The target is ornithine carbamoyltransferase, in a sequence that may be a single domain of it: MKRDLISIKDLKLEEIEHIFNLTSELKAKVKDFGRSLSGRSLGLIFLKPSLRTRVSFEVGMSHLGGHTVSLTPEETKFGTREAVKDFGSVLSRYLDALVVRTFSHSELEELAGSSDIPVINGLTDLLHPCQALSDLYTIREKKGSLGGINLAFIGDGNNVAHSLLYGCAKLGVNLTVATPGKHKPKEQIFAEALELAKASGAKIVLSDDPSAAAGGADIIYTDVWTSMGQEAQCKKRTRDFQGFQVNQKLVSLAKPDCLVMHCLPAHRGEEITDEVIDGPNSIVFDQAENRMHLQKAILLFLLGGD
The binder is a 72-residue minibinder, and its starting sequence serves as the first template: MLYLYGAYDDFEDAVRAFFRAYDAFADYDGPVYIALYYDEDDGRYYVYYSIADPDEFDDAFGGRDPLLAFIR

The two are predicted to dock like this:
């Protein structure tokens, strides 16, 4: 039975814990994983380019003994030409899984529904599950636990914020999302995250005051104010996000052992200052490394590797 | 002063009401608290707000946590 990774909301708590345990095993090299996916091929379809996602999946698949095939939009004419269902059906005959980065979340869902092989959401405008899972793994690694951790997301209510809402809700992480009013996460995401939080006891708070969010935080997390595809809005967004920069003053309101996260690339001097991202509280490079380790665990989980 | 914005049987209606309350206070210059609460005794959802001291929510709910809160 094929399984996809489209959203963290679709993973059972036990499955997330399994992925985290695999991540630790892969990172610690507890056994030789070098042949776990031997003979398997992973397709990469990136309408939204990303060097880091491409390299981490390519190297990660290679570490597991598998192979990657890059499929550009121009080569595939992804979208409307024949039918998404025919495209998915053909690729299912050639490949063992797909990683897709695209704008439209509904197009990703349509492709997954028409594919007989696992489809991994590498990113959509709505969600970024691989990032948020990797981030939560990193928090657990650095803090020793997840339950009761206070995470402050400060910035744009984007796909990362949406996936953190699902992940924190499932894992019992208290999340405050601080955004300007025009840039809050989608209401449907909050509704779904609140349902998930019932079992875990996670506390979810919305704010438009970065200082309120940073106060007492174990983690301060930020991201770019202008995402790929929003470039025409750049000046307006810069105005809207006045007061939302993660700087040393803001970090000083958090707990003394607070850690700072950013999914990269950073627009230094905008959402985060040089002294914070380069400072002693920053774990952005550990965070980036764990993308590869957790993505390897996702591949083993979906493809049934040893 | 703690005010009842509305009471709802349906969860999605309550979440929409929370965000309607949020939008109503978007331009207010001062403290704002909005809380979505579930009452297990009657099975209903409640949206409350205050434009004063945040401690008023803690007192009103007997220390119970809301499902979702907005703080400014």
């Amino acid at each position: 039975m094929k399984r996809d990774l489209i959203s963290i909301k679709d993973l059972k708590l036990e499955e997330i814990e399994h992925i985290f345990n695999l991540t630790s095993e892969l990172k610690a090299k507890v056994k030789d994983f070098g042949r776990s996916l031997s003979g398997r091929s992973l397709g990469l379809i990136f309408l939204k380019p990303s060097l880091r996602t491409r390299v981490s999946f390519e190297v990660g698949m290679s570490h597991l003994g598998g192979h990657t095939v890059s499929l550009t939009p121009e080569e595939t004419k992804f979208g409307t030409r024949e039918a998404v269902k025919d495209f998915g059906s053909v690729l299912s005959r050639y490949l063992d899984a797909l990683v897709v980065r695209t704008f439209s979340h509904s197009e990703l869902e349509e492709l997954a529904g028409s594919s007989d092989i696992p489809v991994i959401n590498g990113l959509t405008d709505l969600l970024h599950p691989c990032q948020a899972l990797s981030d939560l793994y990193t928090i657990r690694e650095k803090k020793g636990s997840l339950g009761g951790i206070n995470l402050a997301f400060i910035g744009d209510g984007n796909n990362v914020a949406h996936s953190l809402l699902y992940g924190c809700a499932k894992l019992g992480v208290n999340l405050t999302v601080a955004t300007p009013g025009k840039h809050k996460p989608k209401e449907q995401i909050f509704a779904e995250a609140l349902e998930l939080a019932k079992a875990s006891g996670a506390k979810i708070v919305l704010s438009d005051d970065p200082s309120a969010a940073a106060g007492g935080a174990d983690i301060i997390y930020t991201d770019v104010w202008t995402s790929m595809g929003q470039e025409a809005q750049c000046k307006k967004r810069t105005r809207d996000f006045q007061g939302f920069q993660v700087n040393q003053k803001l970090v000083s309101l958090a707990k003394p052992d607070c850690l700072v996260m950013h999914c990269l690339p950073a627009h230094r001097g905008e959402e985060i200052t040089d002294e914070v991202i380069d400072g002693p509280n920053s774990i952005v490079f550990d965070q980036a490394e764990n993308r590869m380790h957790l993505q390897k665990a996702i591949l083993l989980f979906l493809l049934g590797g040893d | 002063m703690l005010y009842l914005y509305g009471a709802y049987d349906d969860f999605e209606d309550a979440v929409r009401a929370f965000f309607r309350a949020y939008d109503a206070f978007a331009d207010y210059d001062g403290p704002v608290y909005i809380a979505l609460y579930y009452d297990e005794d009657d099975g209903r959802y409640y949206v409350y707000y205050s434009i004063a001291d945040p401690d008023e929510f803690d007192d009103a709910f007997g220390g119970r946590d809301p499902l979702l809160a907005f703080i400014r």
Every structure and every outcome below is computed, not measured: a mutant moves ahead or behind according to how a structure prediction model rates its interface with the target.

The first mutant carries two edits, L68I and F70Y, and comes out far behind the template in the prediction. Both positions lie on the binder's strand 4. In the template, L68 packs against the target's F190, L194 and I204, while F70 covers L206, S207 and D208. The mutant has no clearly predicted placement on the target, so neither set of contacts can be traced. The tyrosine hydroxyl may sit poorly beside L206, but the two edits came together and the loss cannot be assigned to either. The template is unchanged.

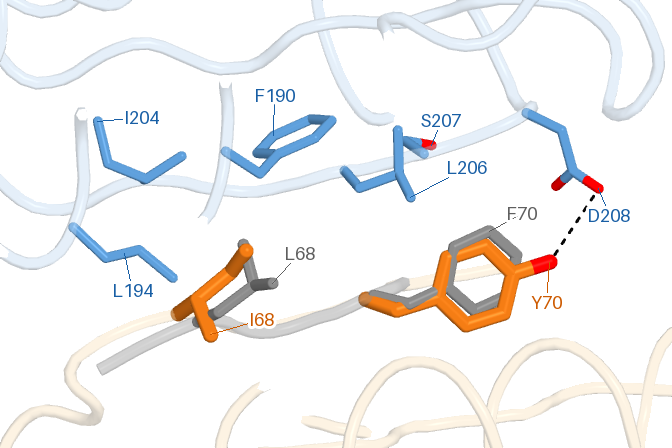
Close-up of L68I and F70Y, with the old side chains in gray, the new ones in orange and the target's F190, L194, I204, L206, S207 and D208 in blue. In every panel, a dashed line is a polar contact in that particular model; only those that persist from model to model count as bonds in the text.

F70R, made alone, also comes out far behind in the prediction. It replaces the same strand 4 phenylalanine, which lies over the target's L206, S207 and D208, with a long, positively charged side chain. An arginine might have been expected to pair with the acidic D208, yet the model finds no dependable binding pose. A likely reason is that charge is a poor substitute for a greasy ring next to L206. The template keeps F70.

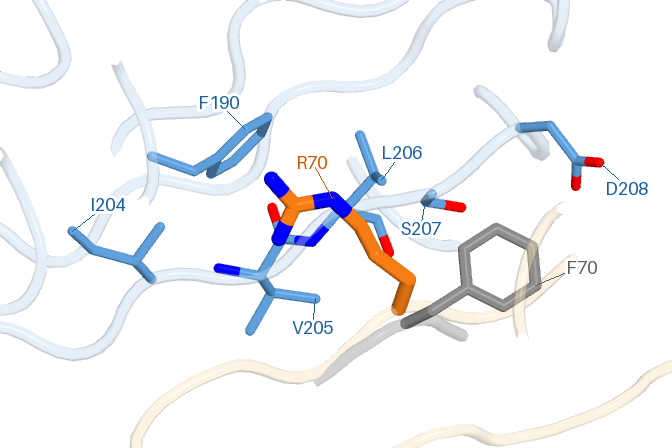
Close-up of F70R, laid onto the earlier design's pose, with the target's F190, I204, V205, L206, S207 and D208.

The next mutant pairs L68V with R72Y, and it too comes out far behind in the prediction. Besides shortening the side chain that faces F190, L194 and I204, it removes R72, a loop residue at the binder's C-terminal end whose positive charge forms a salt bridge with the target's D208. Tyrosine cannot replace that charge, and valine offers less surface than leucine. Either change could plausibly hurt, but with both present and no settled pose, their shares stay unknown. Neither edit is kept.

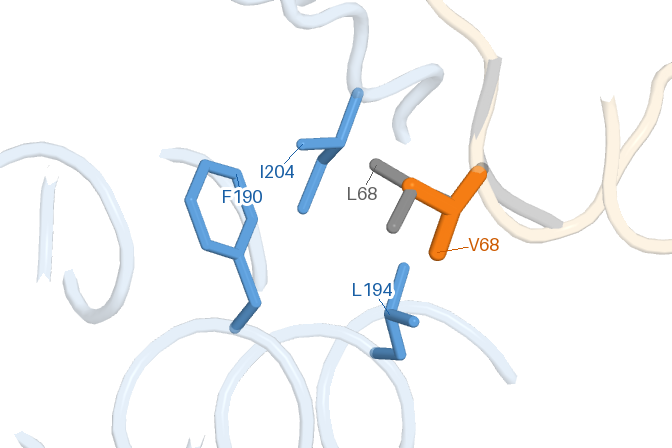
Close-up of L68V, laid onto the earlier design's pose, with the target's F190, L194 and I204.

With F19Y, the mutant comes out far behind in the prediction. F19 sits on helix 1 of the binder and packs against the target's K184, E187, F190 and L206. Tyrosine keeps the aromatic ring and adds only a hydroxyl, but the predicted complex loses its definite arrangement. The inference is that this added polar group is unwelcome near F190 and L206. F19 stays in the template.

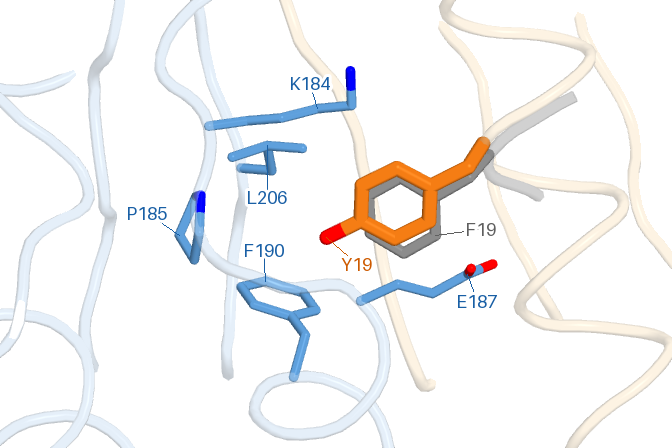
Close-up of F19Y, with the target's K184, P185, E187, F190 and L206.

A69E comes out ahead of the template in the prediction, by a plain margin. Position 69 is on strand 4, where the binder's backbone hydrogen-bonds to the backbone of the target's I204 and L206. With glutamate, only the L206 bond is still listed, and the neighboring I71 loses its contact with A212. The listed contacts therefore shrink while the prediction improves, and they do not explain the gain. The new side chain itself makes no listed contact. E69 joins the template.

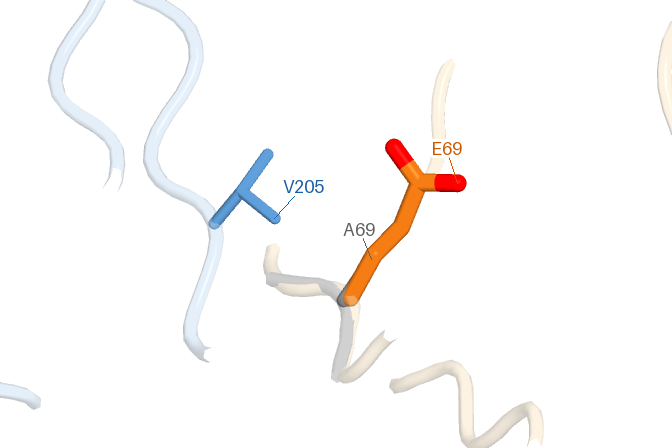
Close-up of A69E, with the target's V205.

F11L, on helix 1, comes out ahead as well, again plainly. The phenylalanine packs on the target's A191, L194 and E195; the smaller leucine gives up A191 and keeps the other two. Elsewhere, the binder's V15 now touches E187, Y45 gains a hydrogen bond to K198, and D65 packs on K203. One reading is that a less bulky side chain lets the surrounding contacts settle better. L11 is carried forward.

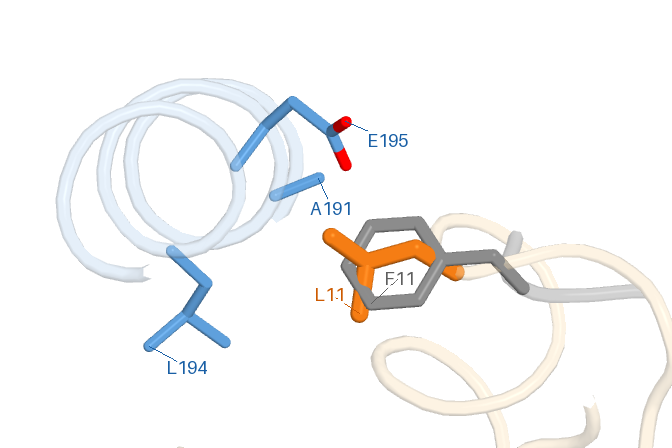
Close-up of F11L, with the target's A191, L194 and E195.

I71L comes out far behind in the prediction. In this template, I71 on strand 4 packs on the target's V205 and A212, and its backbone hydrogen-bonds with L206 and to S207. Leucine is just as greasy and has the same number of atoms, yet only the backbone bond with L206 remains. The result suggests that side-chain shape matters here, not only water-avoiding character. The template retains I71.

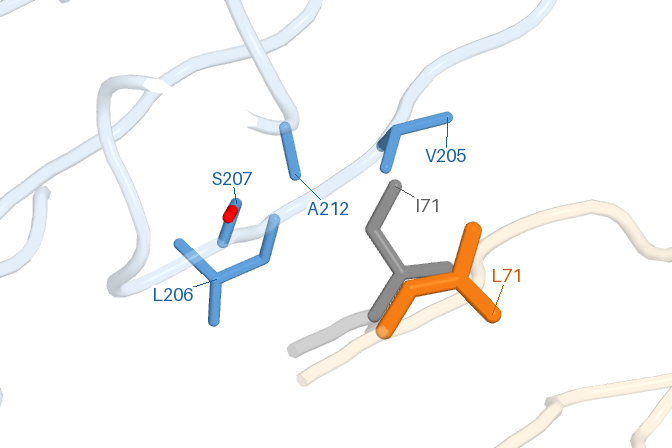
Close-up of I71L, with the target's V205, L206, S207 and A212.

Y45W comes out far behind in the prediction. Y45, on strand 3, both packs on the target's K198 and hydrogen-bonds to it. Tryptophan still packs on that lysine, but the hydrogen bond is gone. Since tryptophan lacks tyrosine's hydroxyl, the missing polar contact is a plausible part of the loss, though the size of the drop seems large for one bond. Y45 remains.

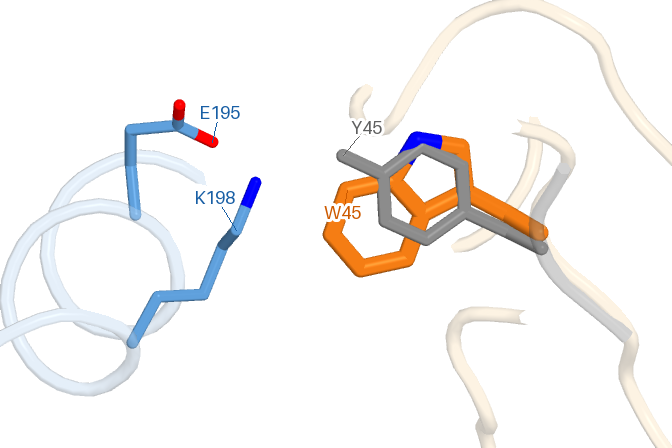
Close-up of Y45W, with the target's E195 and K198.

D65E comes out behind the template in the prediction, plainly but not drastically. D65 sits in a loop before strand 4, where it packs on the target's K203 and forms a salt bridge with it. Glutamate has the same negative charge on a side chain one carbon longer, and it keeps both contacts. The contacts thus give no reason for the decline. D65 stays.

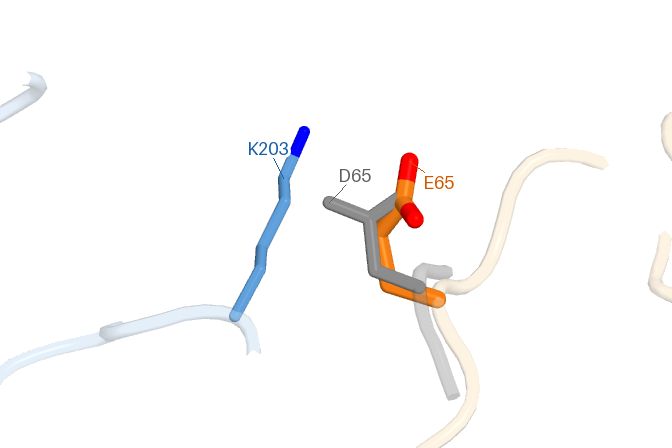
Close-up of D65E, with the target's K203.

L68F, tried by itself, comes out behind the template in the prediction. Phenylalanine at this strand 4 position holds on to the target's F190, L194 and I204 and extends to V205 and L206. At the same time, the binder's I71 loses its packing on V205. The larger ring may be crowding its neighbor, so that the wider reach brings no net benefit in this setting. The template keeps L68.

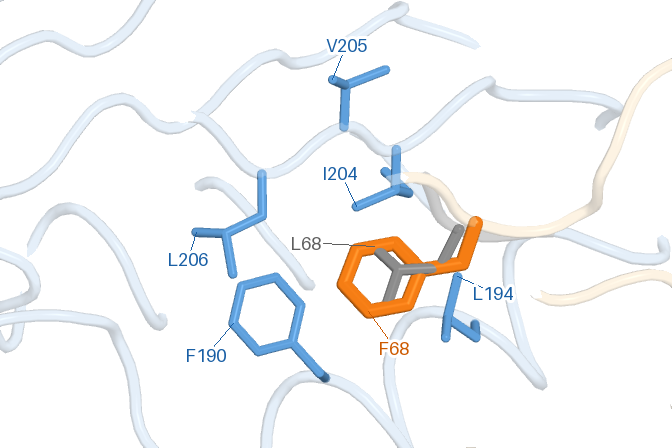
Close-up of L68F, with the target's F190, L194, I204, V205 and L206.

V15R comes out far behind in the prediction. On helix 1, V15 is a small, greasy side chain packing on the target's E187 and A191. Arginine could in principle attract the acidic E187, but the model offers no reliable pose in which it does. A long charged group probably fits badly where a compact nonpolar one had been resting on A191. V15 is retained.

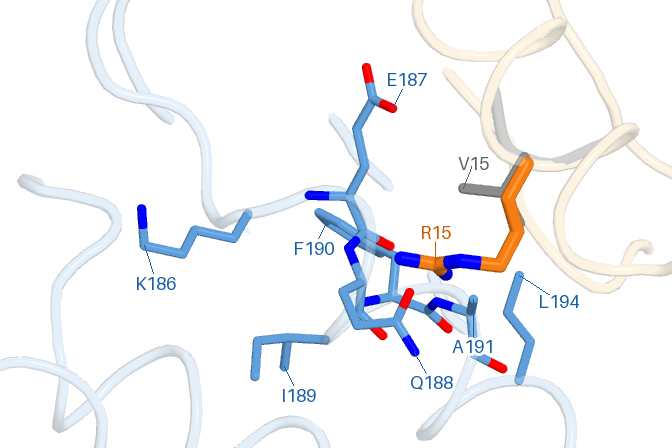
Close-up of V15R, laid onto the earlier design's pose, with the target's K186, E187, Q188, I189, F190, A191 and L194.

F19V returns to the helix 1 phenylalanine and comes out far behind in the prediction. Valine is nonpolar like phenylalanine but much smaller and has no ring, so it offers far less to cover K184, E187, F190 and L206. No firm pose emerges. Lost bulk is the likely reason here, whereas the earlier tyrosine kept the ring and added polarity. F19 stays once more.

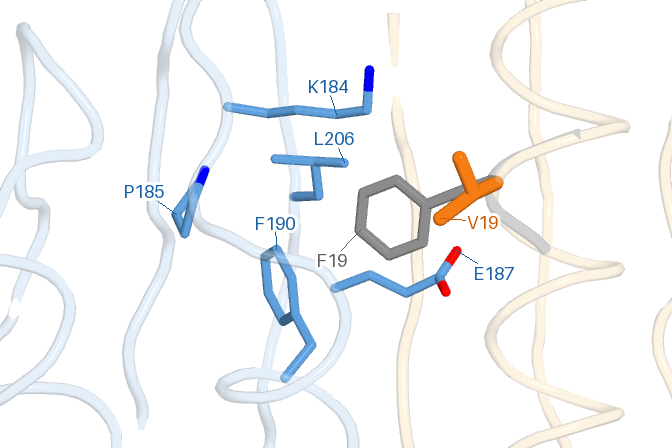
Close-up of F19V, with the target's K184, P185, E187, F190 and L206.

P54K and L68F together come out ahead of the template in the prediction, by a plain margin. F68 again reaches F190, L194, I204, V205 and L206 on the target. P54, on helix 2, had no steady target contact, and its lysine replacement lies near K203, a like charge that would normally be mildly unfavorable. D65 also loses its packing on K203. Because L68F alone falls behind on this same template, the improvement depends on P54K being present, but the contacts do not show why. Both edits enter the template.

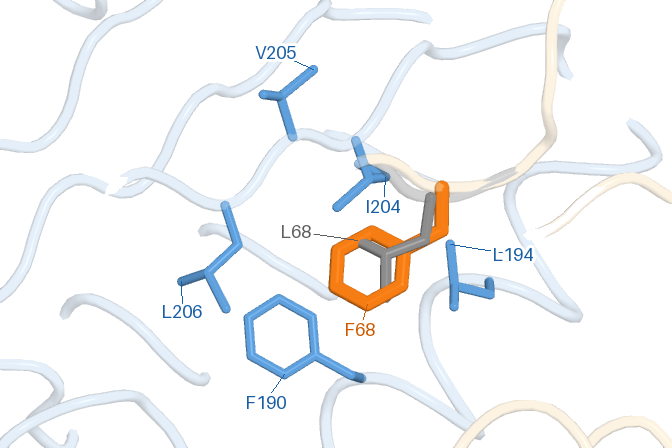
Close-up of L68F, with the target's F190, L194, I204, V205 and L206.

L67D comes out behind the new template in the prediction, by a plain margin. L67, on strand 4, packs on the target's L194 and K198. Aspartate makes only slight contact with L194 and I204, and no salt bridge with K198 appears. F68 also loses V205, although I71 regains A212. Swapping a greasy side chain for a short charged one probably sacrifices packing on L194. L67 stays in place.

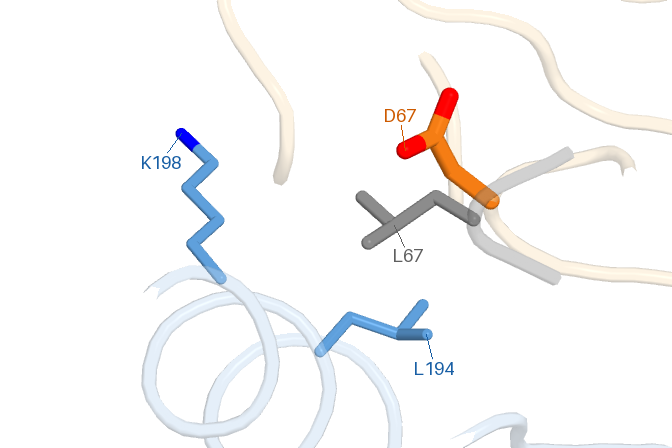
Close-up of L67D, with the target's L194 and K198.

The last mutant combines F68Y with R72E and comes out far behind in the prediction. F68 packs across F190, L194, I204, V205 and L206, and R72 holds its salt bridge with D208. Glutamate puts a negative charge where that positive one was, facing an acidic residue, which should repel; tyrosine adds a hydroxyl to a largely nonpolar patch. No trustworthy pose results, and the two effects cannot be separated. The template stands.

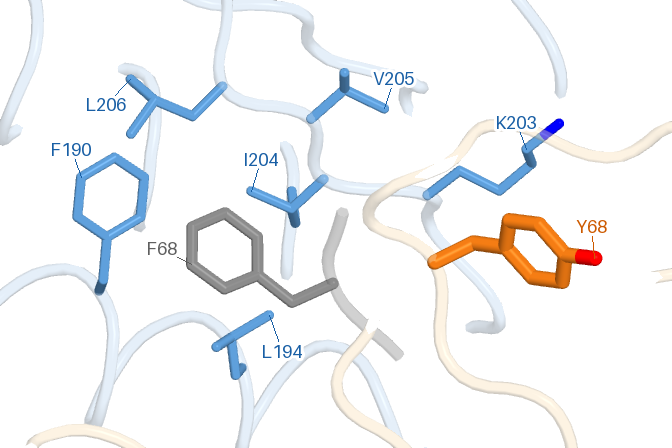
Close-up of F68Y, laid onto the earlier design's pose, with the target's F190, L194, K203, I204, V205 and L206.

The overall best is therefore the template carrying F11L, P54K, L68F and A69E, predicted to be far ahead of the starting design: MLYLYGAYDDLEDAVRAFFRAYDAFADYDGPVYIALYYDEDDGRYYVYYSIADKDEFDDAFGGRDPLFEFIR

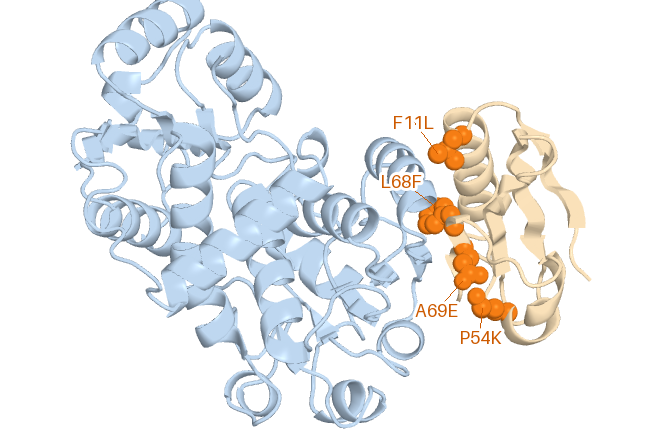
The whole final complex, with the target in pale blue, the binder in pale orange and the side chains that differ from the start shown as orange spheres.

Taken together, the predictions favor a binder that lays a greasy helix face and an edge strand against this target. On helix 1, position 19 wants phenylalanine, with both its ring and its nonpolar character, over K184, E187, F190 and L206; position 15 favors a small nonpolar residue over arginine; and position 11 does better with leucine than with phenylalanine. On strand 4, isoleucine is preferred to leucine at 71, and leucine to aspartate at 67. Arginine is a poor choice at 70, and tyrosine there is doubtful, having been tried only alongside another edit. Position 68 accepts phenylalanine when lysine is at 54, but not on its own; isoleucine, valine and tyrosine there were seen only in failing pairs. Glutamate is favored over alanine at 69, for reasons the contacts leave open.

Around this core, polar partners matter. Tyrosine at 45 suits K198 better than tryptophan, and aspartate at 65 is preferred to glutamate opposite K203. Arginine at 72 matches D208, and both pairs of edits that removed it fell far behind, though neither isolates its role. The main things to avoid are charge or added polarity in the nonpolar patch around F190 and L206, and the assumption that more contacts, or a chemically similar side chain, will be enough.